# Reshaping a nanobody against tRNA-acetylating toxin 2

The starting design is a nanobody that lays its long CDR3 loop along a strand of tRNA-acetylating toxin 2 from Salmonella enteritidis, while its framework cups a target loop. Nothing here is measured: the structures and outcomes all come from a predictive model.

Target sequence: MISTPEPLHAGHILTPFCCGVDSIDNWLKQRAMKNQTTGASRTFVCCGSDSNVLAYYSLASSAVTTNTSPGRFRRNMPDPIPVVVLGRLAVDKSLHGQGVARALVRDAGLRVIQVAETIGIRGMLVHALSDEAREFYQRVGFVPSPMDPMMLMVTLGDLVESV

Starting nanobody: EVQLVESGGGVVQPGGSLRLSCAASGFTFDDYSDHWVRQAPGKGPEWVSSIYSRDGKILYADSVKGRFTISRDNSKNTLYLQMNSLRPEDTALYYCARTEYIYDDDEPFRRITFYSSQGTLVTVSS

Numbering runs sequentially along each chain, without an antibody scheme. Binder Ile112, Phe114 and Ser116 pair backbone to backbone with the target from Ala63 to Ser69. Target Met147 nestles among binder His35, Val37, Ala97 and Phe114, and its neighbour Asp148 takes hydrogen bonds from binder Ser33, Tyr52, Thr99 and Tyr101. Elsewhere, binder Asp106 forms salt bridges with target Arg31 and Lys34. Each variant is built on, and compared with, the best design so far, the baseline.

## Pro108Ile, Ile112Phe and Phe114Leu

For the Pro108Ile, Ile112Phe and Phe114Leu variant, the predicted verdict is an equivalent binder. In CDR3, Ile108 finds new packing on target Trp27 and Arg88, but positions 112 and 114 lose their backbone pairing and the nanobody shifts. Gains and losses may cancel, and the baseline stands.

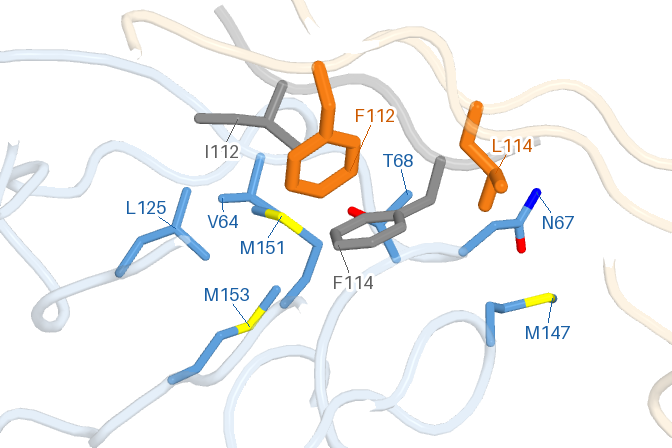
Phe114Leu and Ile112Phe, with old side chains gray, new ones orange, and target residues including Leu125, Met147 and Met151 blue. Dashes in these pictures mark polar contacts in a single prediction; only those that persist from model to model count as bonds in the text.

## Tyr52Arg, Arg54Ser and Ile112Val

With Tyr52Arg, Arg54Ser and Ile112Val in place, predicted binding rises. In CDR2, position 52 gives up target Asp148 and Met150, and Ser54 has no lasting partner. Val112 keeps the contacts of isoleucine, while binder Arg110 gains backbone pairing with target Ala63. The smaller valine might let the strands settle together, though its effect is not isolated. All three substitutions enter the baseline.

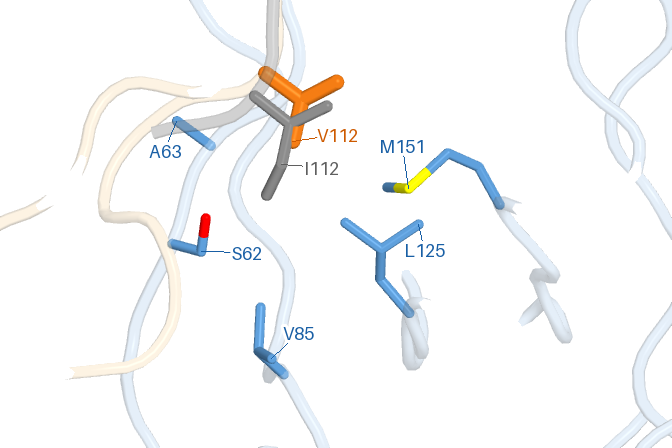
Ile112Val beside target Ala63, Leu125 and Met151.

## Asp105Tyr and Glu107Tyr

If the binder takes on Asp105Tyr and Glu107Tyr, its engagement is expected to be enhanced. In the middle of CDR3, Tyr105 replaces an unengaged aspartate, lying against target Trp27 and Arg31 and hydrogen-bonding through its backbone to Trp27 and Arg88. Position 107 leaves target Asn35, Ala40 and Ser41 to cover Ala60 and hydrogen-bond with Ser61. Tyrosine's broad ring and polar tip plausibly suit these partly polar surfaces. Both are carried forward.

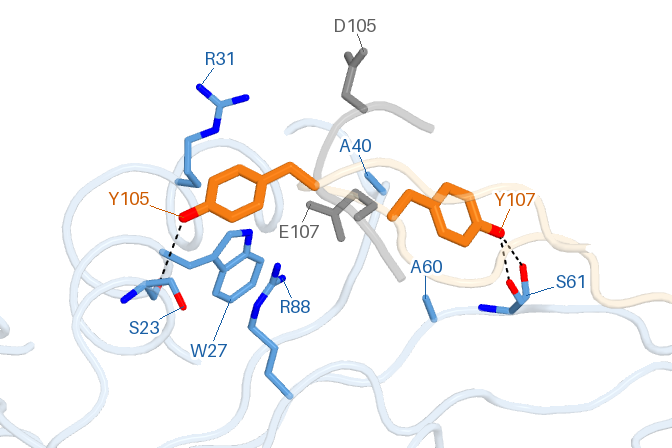
Glu107Tyr and Asp105Tyr with target Trp27, Arg31, Ala60 and Ser61.

## Asp106Trp, Arg111Met and Phe114Leu

For Asp106Trp, Arg111Met and Phe114Leu, the computed verdict is a severely impaired binder. The model finds no reliable placement, so we can only reason from what is removed. Binder Asp106 holds target Arg31 and Asn35, and binder Phe114 fills a methionine-rich patch, whereas Arg111 only grazes the target. Either of the first two losses could be costly. The baseline is kept.

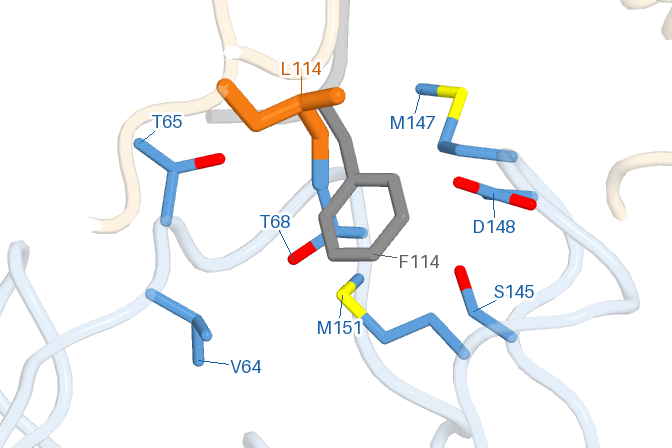
Phe114Leu near target Val64, Met147 and Met151.

## Tyr105Asp

With Tyr105Asp in place, modelled binding falls. The restored aspartate forms a salt bridge with target Arg31 but abandons Trp27, and binder Asp106 loses its hold on target Arg31 and Asn35. The adjacent carboxylates may compete for one arginine, whereas a ring and a carboxylate can share it. Tyr105 stays.

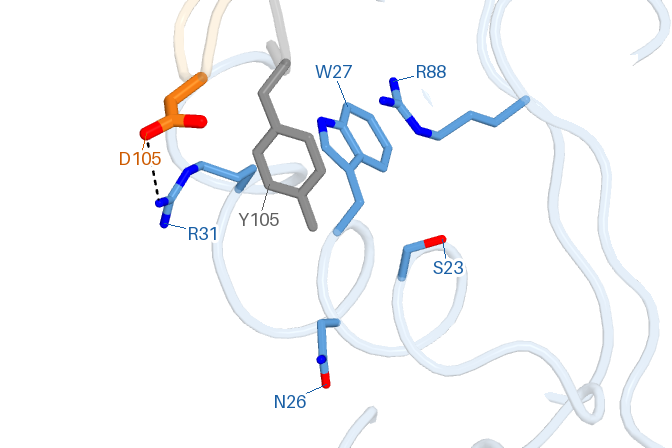
Tyr105Asp beside target Trp27, Arg31 and Arg88.

## Tyr105Asp, Phe109Glu and Arg110His

If the binder takes on Tyr105Asp, Phe109Glu and Arg110His, its engagement is predicted to be greatly impaired. Asp105 now pairs with target Arg88, but Glu109 vacates the patch of target Val85, His127 and Met151, of which His110 recovers only Val85. A carboxylate is a poor match for that largely nonpolar surface, which probably adds to the cost of losing Tyr105. None is retained.

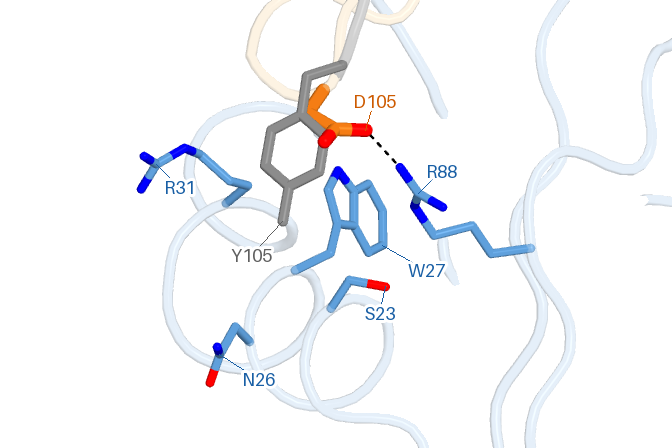
Tyr105Asp with target Ser23, Trp27 and Arg88.

## Tyr107Thr, Val112Leu and Tyr115Phe

The Tyr107Thr, Val112Leu and Tyr115Phe variant is predicted to be a far poorer binder. It yields no trustworthy structure to inspect. In the baseline, all three positions lie along the target strand from Ala60 to Asn67. Leucine favors a strand conformation less than valine does, which might loosen the pairing, but blame cannot be apportioned. The baseline stands.

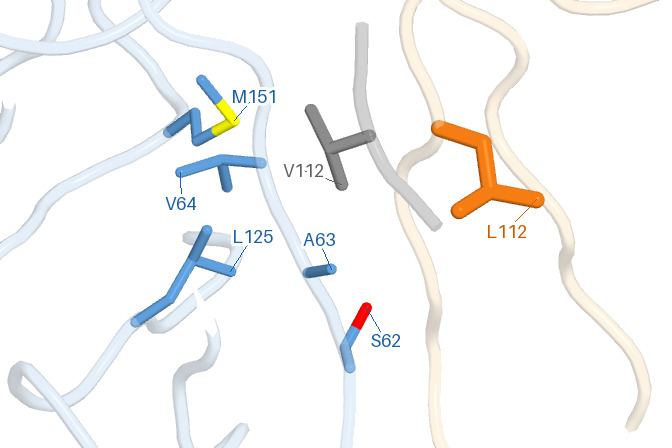
Val112Leu near target Ala63, Leu125 and Met151.

## Arg52Tyr

With Arg52Tyr in place, predicted binding stays level. Unlike the idle arginine, tyrosine hydrogen-bonds to target Asp148 and rests on Met150. However, binder Tyr105, Asp106 and Arg110 lose some hydrogen bonding, so the gain in CDR2 may be paid for in CDR3. Arg52 remains.

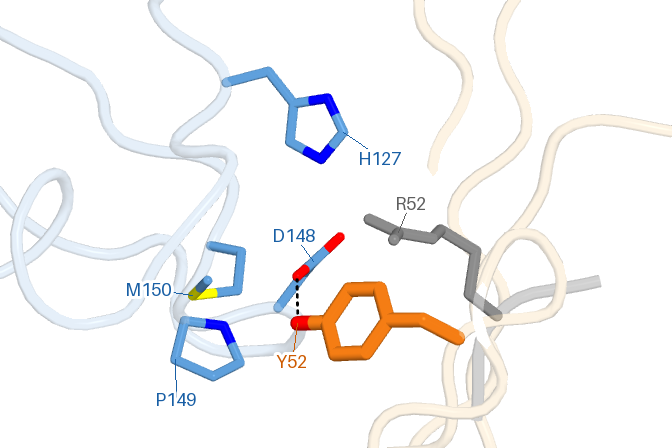
Arg52Tyr beside target Asp148, Pro149 and Met150.

## Ser54Arg

If the binder takes on Ser54Arg, its engagement is expected to be preserved. Neither side chain holds on to the target from this CDR2 position, which probably explains its indifference to size and charge. Ser54 stays.

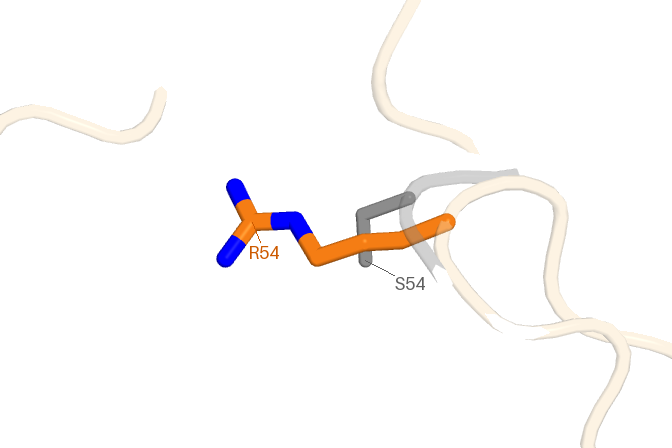
Ser54Arg, with no target residue near enough to draw.

## Tyr107His, Phe109Val and Arg110Leu

For Tyr107His, Phe109Val and Arg110Leu, the modelled verdict is an equivalent binder. His107 reaches target Ala40 and Ala60, Val109 still meets target His127, and Leu110 keeps the backbone bonds to target Ser62 and Ala63, which need no arginine side chain. Binder Tyr105 loses target Trp27 and Arg31, and the contacts do not make clear why that is tolerated. The baseline is unchanged.

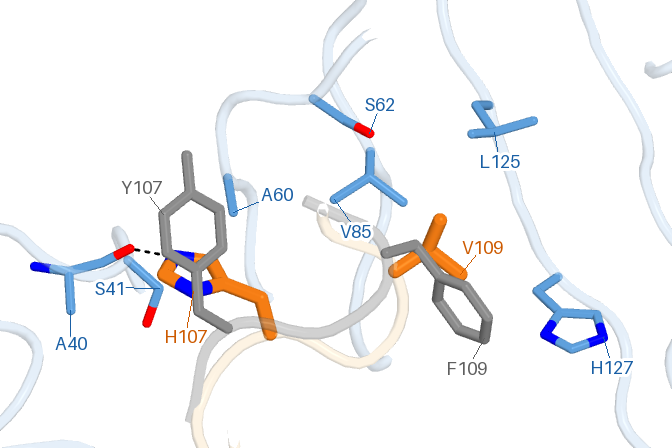
Tyr107His and Phe109Val with target Ala40, Ala60, Val85 and His127.

## Leu59His

With Leu59His in place, computed binding holds steady. Just beyond CDR2, leucine leans on target Met150, whereas histidine merely brushes Asp131. That hydrophobic contact therefore looks dispensable, though Leu59 stays in the baseline.

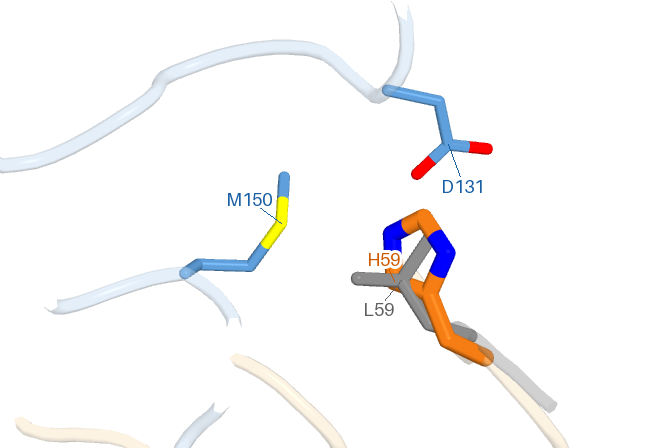
Leu59His near target Asp131 and Met150.

## Lys57Phe, Asp106Asn and Tyr115Ser

If the binder takes on Lys57Phe, Asp106Asn and Tyr115Ser, its engagement is predicted to suffer badly. The model cannot settle on a complex. Lys57 in CDR2 only skims target Leu129 in the baseline, so the likelier causes are the lost charge opposite target Arg31 and the lost ring against target Asn67. All three substitutions are discarded.

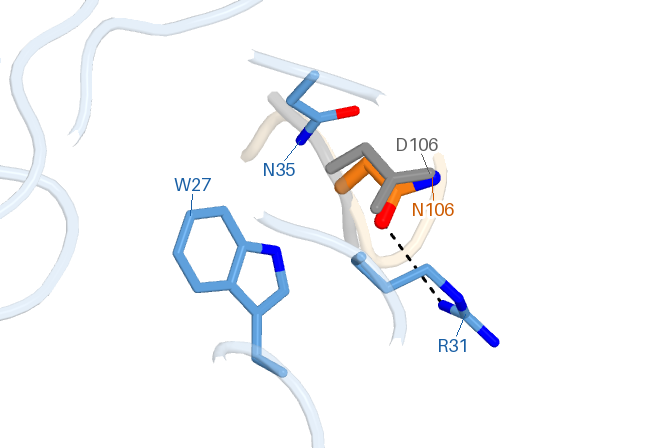
Asp106Asn near target Trp27, Arg31 and Asn35.

## Tyr107Gln

The Tyr107Gln variant is predicted to be an equivalent binder. Glutamine leaves target Ala60 and Ser61 to sit against Ala40 and hydrogen-bond to its backbone. This position seems to offer alternative partners to a polar side chain, which suggests that Tyr105 supplies more of the earlier paired gain. Tyr107 remains.

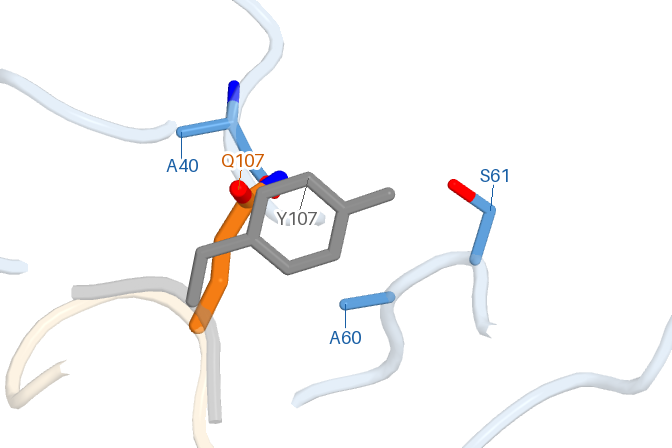
Tyr107Gln with target Ala40, Ala60 and Ser61.

## Ser50Trp, Tyr101Phe and Arg110Tyr

With Ser50Trp, Tyr101Phe and Arg110Tyr in place, predicted binding falls sharply. Trp50, at the edge of CDR2, covers target Asp148 to Met150, which serine scarcely reaches. Position 101 moves from target Met151 to His127, and Tyr110 spreads over target Val85, Leu125, His127 and Met151. But the nanobody shifts, separating its Ala97 from target Met147 and its Tyr105 from target Trp27. The added bulk may gain local contacts at the expense of overall fit. The baseline stands.

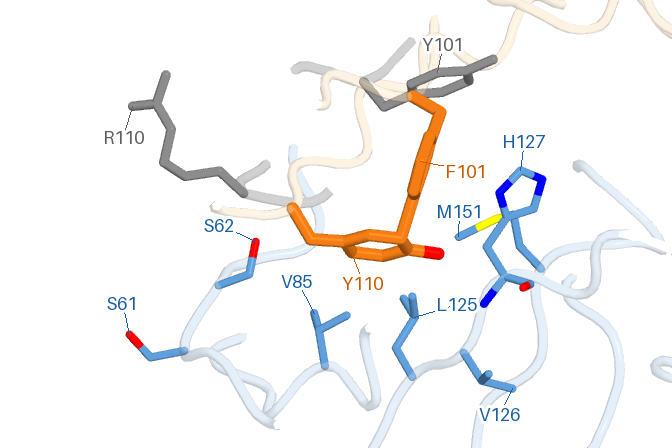
Arg110Tyr and Tyr101Phe with target Val85, Leu125, His127 and Met151.

## Tyr103Asp, Tyr105Asp and Val112Ile

If the binder takes on Tyr103Asp, Tyr105Asp and Val112Ile, its engagement is expected to be preserved. Position 103 has little contact to lose, and Ile112 maintains the strand pairing. Asp105 forms a salt bridge with target Arg31 while binder Asp106 gains one with target Lys34. That extra charge partner may explain why Tyr105Asp is tolerated here but not alone. None is carried forward.

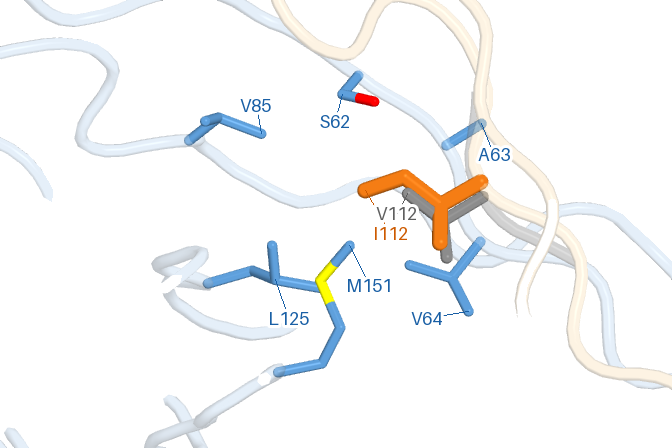
Val112Ile beside target Ala63, Val64 and Leu125.

## Ile102Thr

For Ile102Thr, the predicted verdict is a slightly improved binder. Neither residue at this CDR3 position makes a lasting contact with the target, so the interface offers no explanation. A small polar group may simply suit the loop better. Thr102 joins the baseline.

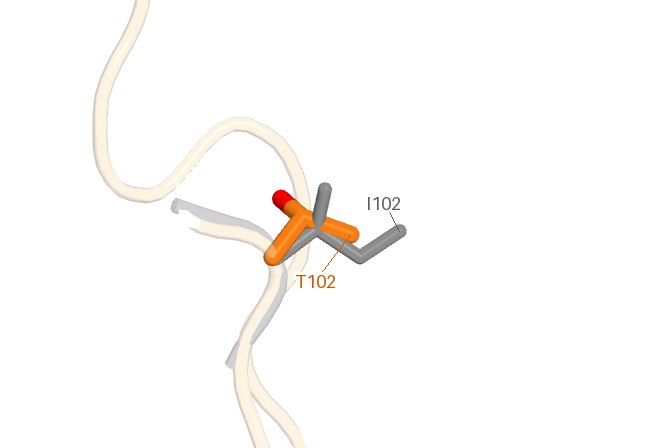
Ile102Thr, with no target residue within drawing range.

## The final design and what the target wants

The best design combines Tyr52Arg, Arg54Ser, Ile102Thr, Asp105Tyr, Glu107Tyr and Ile112Val. It is predicted to bind far better than the start, with a confidently modelled interface.

Final nanobody: EVQLVESGGGVVQPGGSLRLSCAASGFTFDDYSDHWVRQAPGKGPEWVSSIRSSDGKILYADSVKGRFTISRDNSKNTLYLQMNSLRPEDTALYYCARTEYTYDYDYPFRRVTFYSSQGTLVTVSS

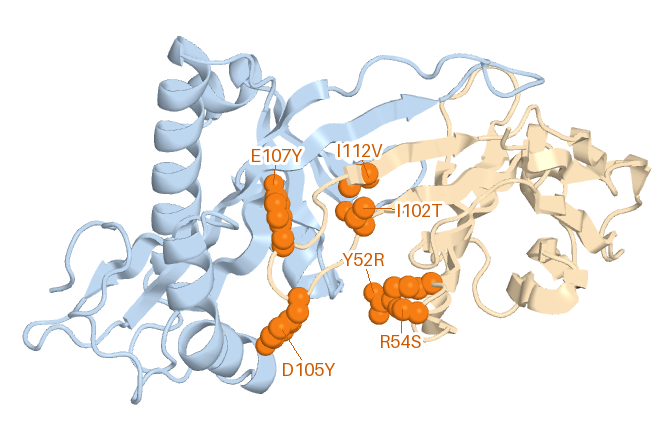
The final complex, with the target pale blue, the binder pale orange and the changed side chains as orange spheres.

The predictions favor a CDR3 whose backbone, at positions 110, 112, 114 and 116, pairs with the target strand from Ala63 to Asn67. Valine or isoleucine at 112 preserves that pairing, and Phe114 fits against target Val64, Met147, Met151 and Met153. Binder His35, Val37 and Ala97 help enclose target Met147, although they are never varied.

Opposite target Trp27 and Arg31, the preference is for binder Tyr105 beside an acidic Asp106. The tyrosine is supported by a single reversion, the aspartate only by its contacts and by combined substitutions. Binder position 107 accepts tyrosine, glutamine or histidine, and 109 appears best kept hydrophobic. Binder positions 52, 54 and 59 tolerate the individual changes tried.

The predictions argue against combinations that neutralize binder Asp106, put an acid at 109, replace Tyr115, or crowd positions 50 and 110 with large rings, though none of these is tested alone. Above all, they favor added contacts that leave the strand pairing and the grip on target Met147 intact.